# Fitting an antibody to a DUF2007 protein

The target was a DUF2007 domain-containing protein from an unclassified Ammoniphilus, and the sequence used may be just one domain of it.

Target: MLQRLWQKWDWDSSRLWCIIYIDSNTFRRDRVGEILRDAGVLVKSSEEHLFVTQEQYDQALVVLKHHGY

The binder was an antibody Fv, with heavy and light chains each numbered sequentially.

Starting design: VH: QVQLVQSGAEVKKPGESLKISCKGSGYTFDLKNVGWVRQKPGKGLEWVGIIFLITNVKRYSPSFQGLVTFSADKSSSTAYLQWSSLQASDTAIYYCARLDLRPPPKGLDVWGQGTTVTVSS VL: QSVLTQPPSASGTPGQRVTISCSGGSSKFGGFYVNWYQQLPATAPKLLIYNNNQRPSGVSDRFSGSKSGTSASLAISGLQSVDEADYFCAALDIEEIYTLFGGGTKLTVL

Backbone model:
């Protein structure tokens, strides 16, 4: 059986990604990404932005608030 | 120091249910997730999926979606893997492991000893 | 899709340098973090290499890793009989929180 994850290259196209955090400083942005990923939130990074899925947006806000963001 | 301790070996018949456990221990250990890995007899490692204990977020490998269920008890740092109806093809060793996602990520860096599950008629 | 491709076996004599290859079937491989695991008989896998070429504390510097394009390599220098084991590469997609394993390589020390 082929590994279906590799064949689901359009998987991201079915999800809506929302900006959750903006910071030009890579260190601070990486720290926020770590906090979110440790909580099981999917995170993409592009330029100065971190993105989370629409499905996890509210959960991401709660996680960040607990860490003082 | 940091350890993941799994429940003992299981011998089951097809159609029976099963719940196995993985408990984090270690005096400085803060277990945030538990990944599950299957190894069939004489075969390689297969990613089953992961549960995050704080949020109860679960991510299953596509091959295992609908076949197993993850659960966790954050207060006891314990994660569970369960089947509602075992099949002979579920015969394998099931490892739990912690996934380290901190940059640079160590990946699966702490492993349990494995739980051998044998399903035979 | 497919597991990461590893040779099913490798061999060497004590003191030799042996390499084990790992190749992905996707251009996405370049964006993944590659780990290597050693599995001694009847034991859980042990992390040897993470982040493509990093050694965790307590792992001998005889083990080294590299990654280039769509492939990765584990090198074992100064081969010893205790190195006889199964070796697995793994690719971590940190954005999808997903691990893909190679099929494993059985290393025999002659």
């Amino acid at each position: 059986m082929l590994q279906r994850l590799w064949q689901k290259w359009d998987w991201d196209s079915s999800r809506l990604w929302c900006i959750i955090y903006i910071d030009s400083n890579t260190f601070r942005r990486d720290r926020v990404g770590e906090i979110l990923r440790d909580a099981g939130v999917l995170v993409k990074s592009s330029e100065e932005h971190l993105f989370v899925t629409q499905e996890q947006y509210d959960q991401a806000l709660v996680v960040l608030k607990h860490h003082g963001y | 120091q940091v350890q993941l301790v799994q429940s003992g070996a299981e011998v089951k018949k097809p159609g029976e249910s099963l719940k196995i456990s993985c408990k984090g221990s270690g005096y400085t250990f803060d277990l945030k997730n538990v990944g599950w890995v299957r190894q069939k007899p004489g075969k390689g490692l297969e990613w089953v999926g992961i549960i995050f204990l704080i949020t109860n977020v679960k991510r299953y490998s596509p091959s295992f979606q609908g076949l197993v269920t993850f659960s966790a008890d954050k207060s006891s740092s314990t994660a569970y893997l369960q089947w509602s109806s075992l099949q002979a093809s579920d015969t394998a060793i099931y490892y739990c492991a912690r996934l380290d996602l901190r940059p640079p990520p160590k990946g699966l860096d702490v492993w349990g000893q494995g739980t051998t599950v044998t399903v035979s008629s | 899709q497919s597991v990461l491709t590893q040779p099913p076996s490798a061999s060497g004599t004590p003191g030799q340098r042996v390499t084990i290859s790992c190749s992905g079937g996707s251009s996405k491989f370049g964006g993944f973090y590659v780990n290597w695991y050693q599995q001694l008989p009847a034991t859980a896998p042990k992390l040897l290499i993470y982040n493509n070429n990093q050694r965790p504390s307590g792992v001998s510097d005889r083990f080294s890793g590299s990654k280039s394009g769509t492939s990765a390599s584990l090198a074992i220098s100064g081969l010893q009989s205790v190195d006889e084991a199964d070796y697995f590469c793994a690719a971590l997609d940190i954005e999808e929180i997903y691990t893909l394993f190679g099929g494993g390589t059985k290393l025999t020390v002659l």

The site was largely helical, with adjoining loops. The heavy chain lay over the target's Glu34 to Gly40, while the light chain reached its Trp6, Arg15, Arg37, Leu42 and Lys44. All structures and binding outcomes here were predicted, with no experimental measurements behind them. Each trial was compared with the best design up to that point, called the parent sequence.

## Trial 1

Heavy R59S, heavy R102Y and light L100T were together predicted to weaken binding greatly. Heavy Arg59 had rested on target Leu42, heavy Arg102 on Glu34, and light Leu100 on Trp6. Serine might have eased repulsion between Arg59 and the target's Arg15, but it also removed packing surface, as did threonine. No reliable pose emerged to tell these effects apart.

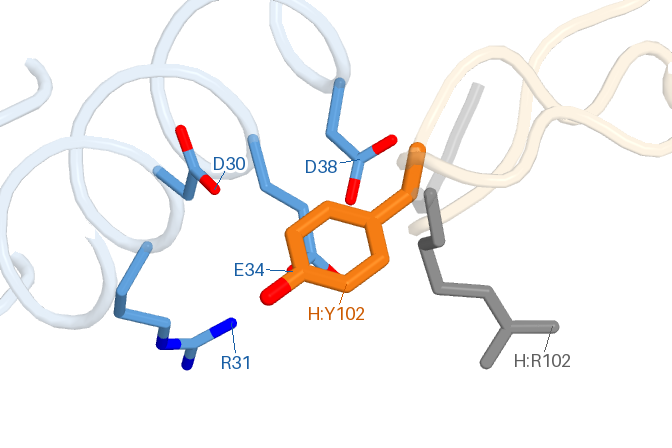
Heavy R102Y is laid onto the parent pose near target Arg31, Glu34 and Asp38, with the old side chain gray, the new one orange and target residues blue. Throughout, dashed lines are the polar contacts of just the one model drawn; the text counts only contacts that most of the models share.

## Trial 2

With heavy T55S and light Y98F, predicted binding was about the same. Heavy Ser55 kept threonine's hydrogen bond to the target's Ala39 backbone but, lacking the methyl group, lost its packing against Ala39 and Gln59. Light Phe98 settled against target Trp6 and Trp9, where tyrosine had made no steady contact, and heavy Pro62 also met Trp9. Gains and losses may have cancelled, and neither replacement was kept.

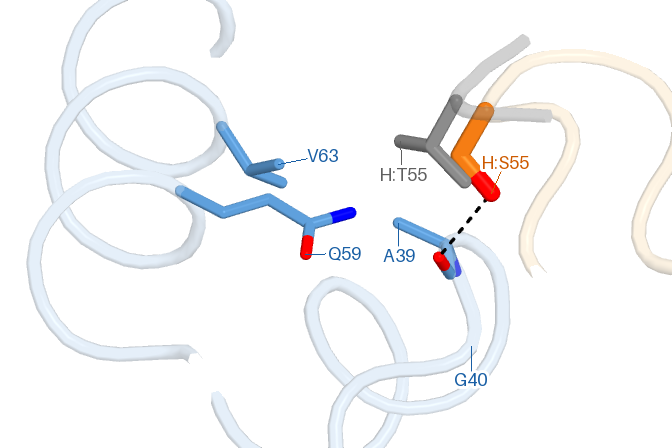
Heavy T55S is shown with target Ala39, Gly40 and Gln59.

## Trial 3

The pair heavy F52Y and heavy L101Y ranked far worse. Heavy Phe52 had covered target Asp38, Ala39 and Gly40, and heavy Leu101 had leaned on Arg37. Tyrosine added a hydroxyl at the first position and a bulky ring at the second. Either could have crowded a close fit, though the variant's pose was too uncertain to say.

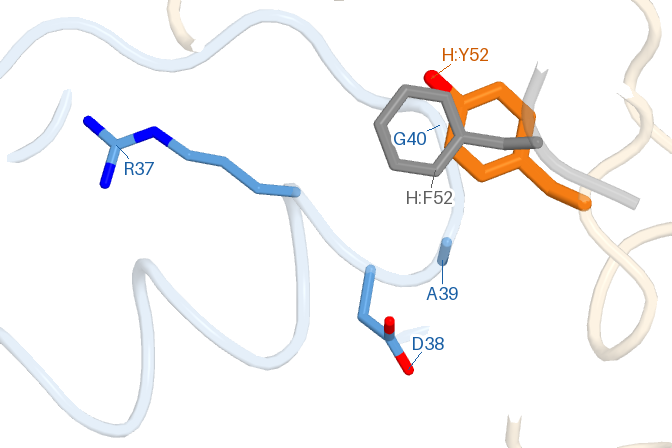
Heavy F52Y is shown beside target Arg37 through Gly40.

## Trial 4

Predicted binding was much weaker after heavy K32Y and heavy L101E. Heavy Lys32 had formed a salt bridge with target Asp38, which neutral tyrosine could not reproduce. Heavy Glu101 might have paired with target Arg37, but it replaced a hydrophobic contact and brought negative charge toward Asp38. No dependable pose was found, leaving the cause open.

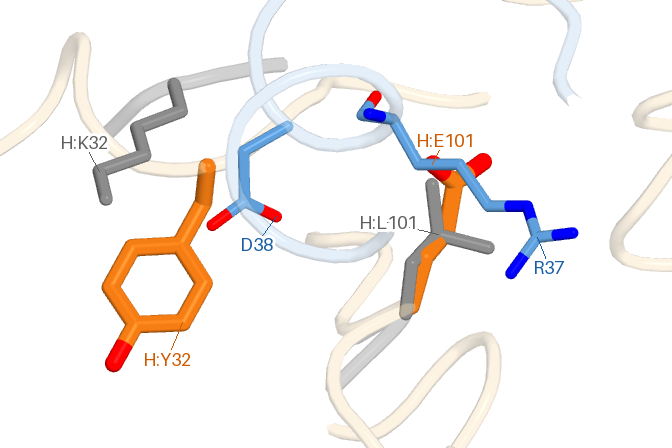
Heavy L101E and K32Y are laid onto the parent pose beside target Arg37 and Asp38.

## Trial 5

Heavy I54Q with light Y98F was predicted to strengthen binding. Neither original residue had touched the target steadily. Heavy Gln54 now grazed target Ala39, Val63, His66 and His67, while light Phe98 packed against Trp9. Without its hydroxyl, the ring plausibly suited a tryptophan neighbour better, although Y98F was never tested alone. Both replacements entered the parent sequence.

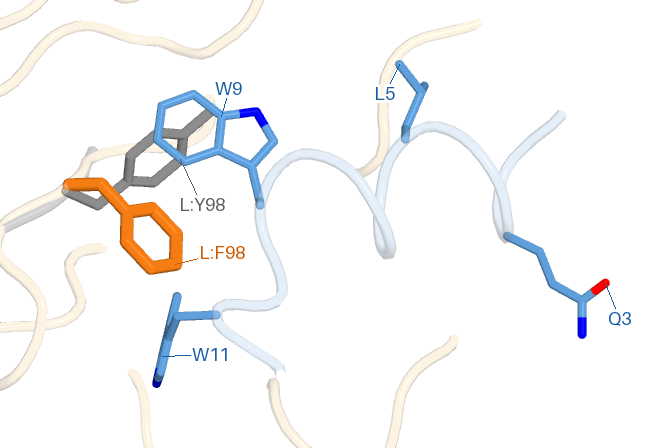
Light Y98F is shown near target Leu5, Trp9 and Trp11.

## Trial 6

Combining heavy V57I, light E96D and light T99V ranked much worse. Heavy Ile57 kept valine's contact with target Gly40 and added Gln59, while light position 99 stayed out of contact. The shorter light Asp96 lost glutamate's salt bridge to target Arg15 and lay against Trp6, near the like-charged Asp10.

The pose also shifted. Heavy Asn33, Gln54 and Thr55 gained contacts, but heavy Lys32 lost its packing on target Asp38 and heavy Leu101 left Arg37. The new arrangement apparently did not repay those losses.

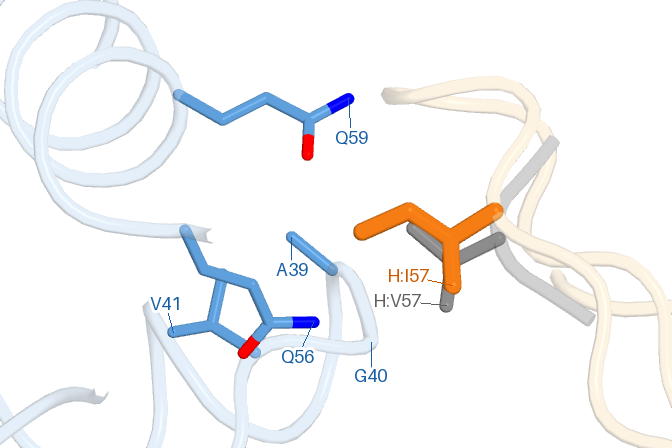
Heavy V57I is shown with target Gly40, Gln56 and Gln59.

## Trial 7

Light I94K and light E96F were predicted to be harmful as a pair. Light Ile94 had packed against target Arg37 and hydrogen-bonded to it through its own backbone. Lysine, positive like arginine, only brushed it. Light Phe96 gave up the Arg15 salt bridge and found no steady partner. Again the pose moved, with heavy Asn33 bonding to target Asp38 as the packing of heavy Lys32 and Leu101 was lost.

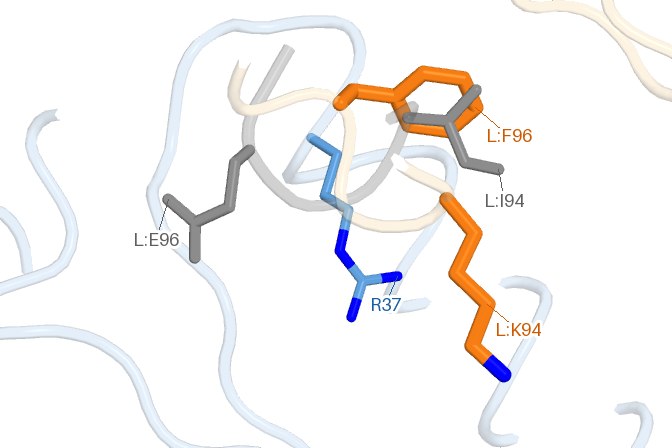
Light E96F and I94K are shown with target Arg37, the parent binder laid onto the new pose.

## Trial 8

Light F32N, E96F and F98M together gave far weaker predicted binding. They removed the aromatic rings that had met target Trp6 and Trp9, along with the acid that had paired with Arg15. Small, polar asparagine and flexible methionine were probably poor substitutes for flat rings, but no trustworthy pose was available to check this.

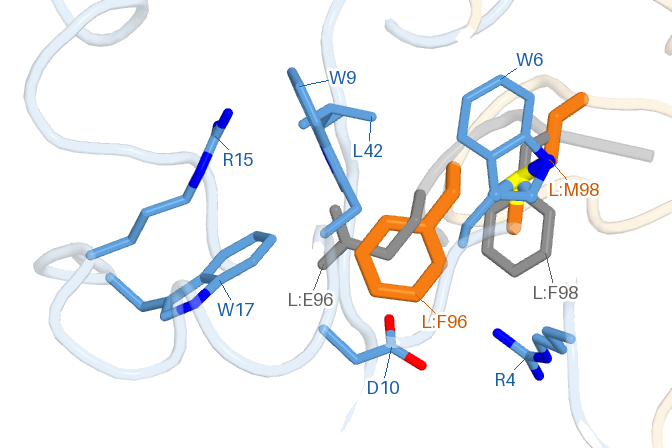
Light E96F and F98M are shown with target Trp6, Trp9 and Arg15.

## Trial 9

Light I94V with light E96D ranked far below the parent sequence. Each shortened a side chain by one carbon. Light Val94 scarcely reached target Arg37 and lost the backbone hydrogen bond, while light Asp96 held no steady contact. The pose shifted as in trial 7, suggesting that even chemically conservative replacements could unsettle this loop.

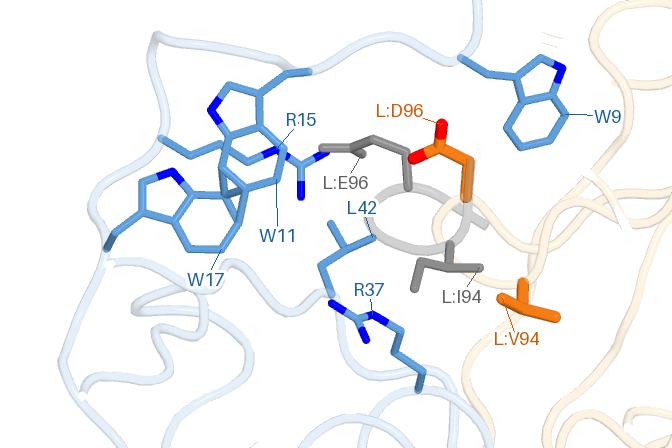
Light E96D and I94V are shown with target Arg15, Arg37 and Leu42.

## Trial 10

Heavy K32G and light F32D were predicted to do considerable harm. Glycine left no side chain to pair with target Asp38, and aspartate put a charge where a ring had rested on target Trp6. Both losses were plausible causes, and the complex could not be modelled with confidence.

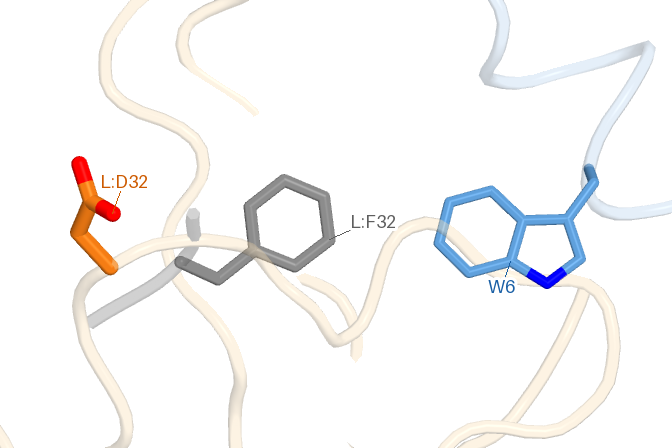
Light F32D is laid onto the parent pose next to target Trp6.

## Trial 11

After light D93G and light E96N, the design ranked far worse. Light Asp93 had made no steady target contact, but glycine could have loosened its loop. Neutral light Asn96 could not replace the salt bridge to target Arg15. With no convincing pose, both explanations remained inferences.

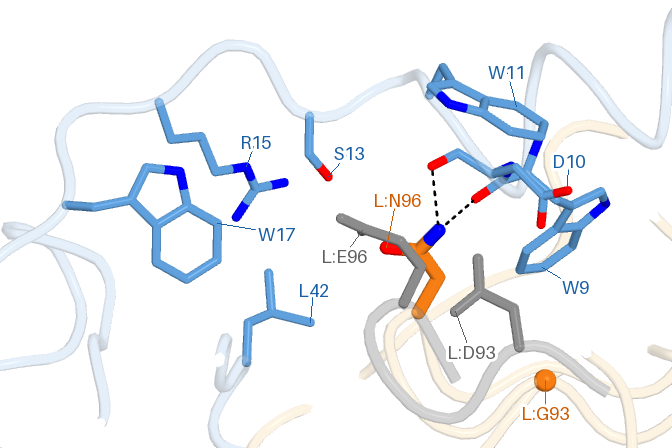
Light E96N and D93G are shown near target Trp11, Arg15 and Leu42.

## Trial 12

Predicted binding was stronger with heavy D100N, heavy P103F and light E96D. Heavy position 100 remained out of contact, and heavy Phe103 skimmed target Glu34, where proline had no steady contact in the parent sequence. Light Asp96 kept the Arg15 salt bridge and packed against target Trp11, despite the like-charged Asp12 nearby.

E96D had lost that bridge in trials 6 and 9, so its effect seemed to depend on the accompanying replacements. All three were carried forward, with none individually credited.

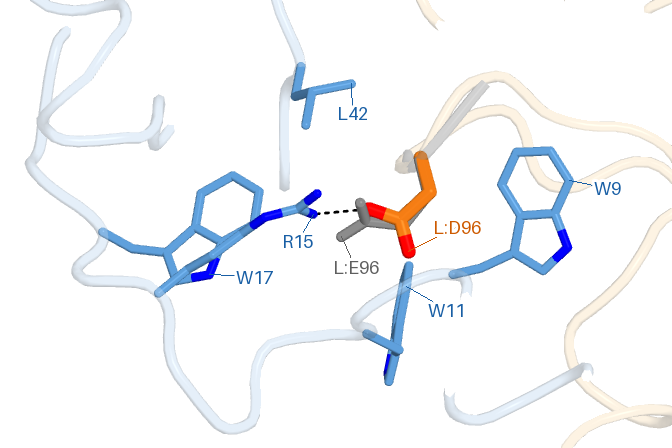
Light E96D is shown with target Trp11, Arg15 and Leu42.

## Trial 13

Heavy R102K, light D93W and light I94W were predicted to weaken binding. In the current parent sequence, heavy Arg102 packed on target Glu34 and formed a salt bridge with Asp38. Lysine kept only the packing, perhaps because it lacked arginine's reach and broad charged tip. Light Trp94 still met target Arg37 but lost the backbone hydrogen bond, and light Trp93 lost aspartate's faint contact with Trp11.

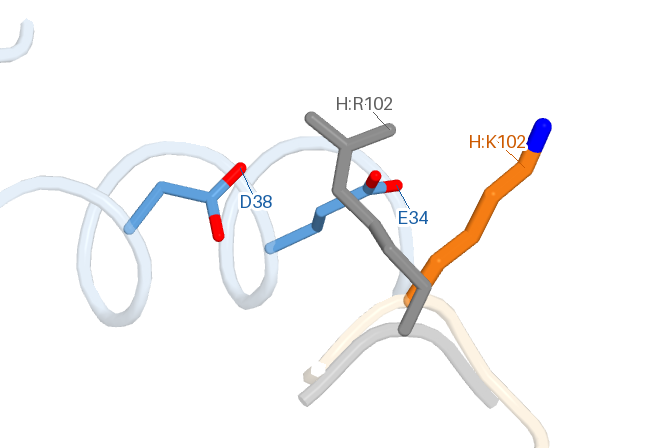
Heavy R102K is shown beside target Glu34 and Asp38.

## Trial 14

The combination of light S26G and light D96I ranked worse. Glycine lost serine's contact with target Trp6. Light Ile96 only grazed target Trp11, Arg15 and Leu42, and light Leu100 came away from Trp9. Such light hydrophobic contact probably could not make up for the missing Arg15 salt bridge.

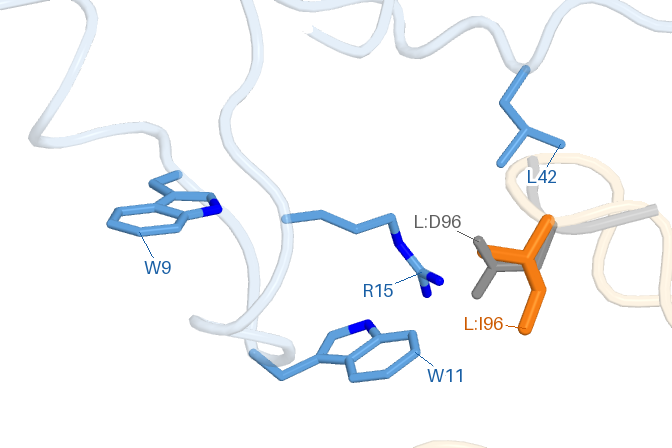
Light D96I is shown with target Trp11, Arg15 and Leu42.

## Trial 15

Heavy V57I and heavy P105F were jointly predicted to be helpful. As in trial 6, heavy Ile57 extended its packing from target Gly40 to Gln59, this time without a shift in pose. Heavy Phe105 just reached target Arg37, where proline had made no steady contact. The added surface may have outweighed light Asp96 losing touch with Trp11. Both replacements joined the parent sequence.

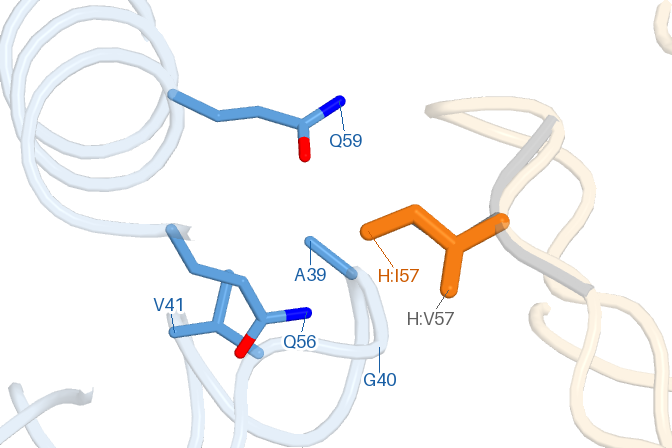
Heavy V57I is shown among target Ala39, Gly40 and Gln59.

## Trial 16

Heavy T28S and light P56A left predicted binding essentially unchanged. Neither position touched the target steadily, before or after. Heavy Arg102 came near the like-charged target Arg31 without evident cost, and the replacements were not kept.

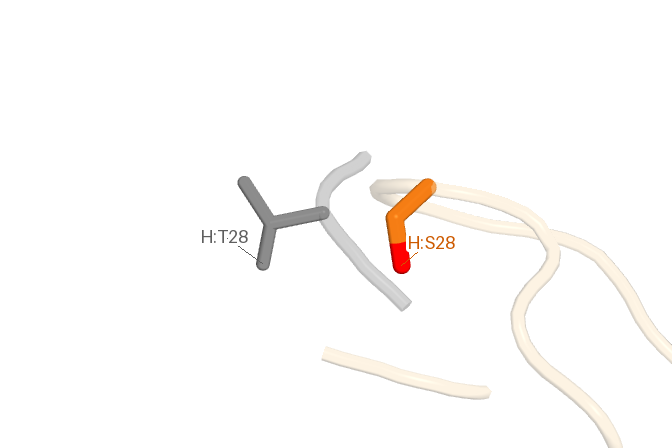
Heavy T28S is shown with no target residue close enough to draw.

## What the target wanted from a binder

The best design came from trial 15 and ranked far better than the start, with a confidently predicted interface. It carried heavy I54Q, V57I, D100N, P103F and P105F, and light E96D and Y98F.

Final design: VH: QVQLVQSGAEVKKPGESLKISCKGSGYTFDLKNVGWVRQKPGKGLEWVGIIFLQTNIKRYSPSFQGLVTFSADKSSSTAYLQWSSLQASDTAIYYCARLNLRFPFKGLDVWGQGTTVTVSS VL: QSVLTQPPSASGTPGQRVTISCSGGSSKFGGFYVNWYQQLPATAPKLLIYNNNQRPSGVSDRFSGSKSGTSASLAISGLQSVDEADYFCAALDIEDIFTLFGGGTKLTVL

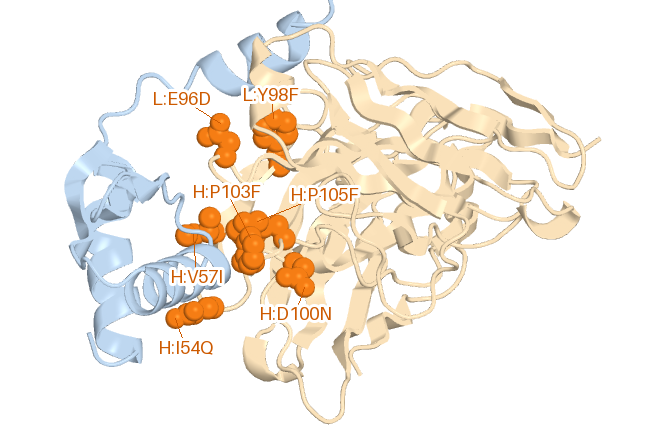
The final complex is shown with the target pale blue, the binder pale orange and the side chains that differ from the start as orange spheres.

The predictions favored hydrophobic cover over the target's Arg37 to Leu42. Heavy Phe52, Ile57 and Leu101 and light Ile94 and Ile97 provided it, while the hydroxyl of heavy Thr55 bonded to the Ala39 backbone. Target Trp6 and Trp9 suited nonpolar partners, light Leu100 and Phe98, with light Ser26 also resting on Trp6.

They also favored matched charges: heavy Lys32 and Arg102 by the acidic Glu34 and Asp38, and an acid at light 96 placed to reach Arg15.

Designs ranked worse whenever they removed that acid or replaced heavy Lys32, Leu101 or Arg102, or light Phe32 or Ile94. Because replacements always came in groups, these were positions to treat cautiously, not proven requirements. Overall, the predictions favored adding contact at the edges while avoiding combinations that broke the Arg15 salt bridge or moved the binder off its seat on Arg37 and Asp38.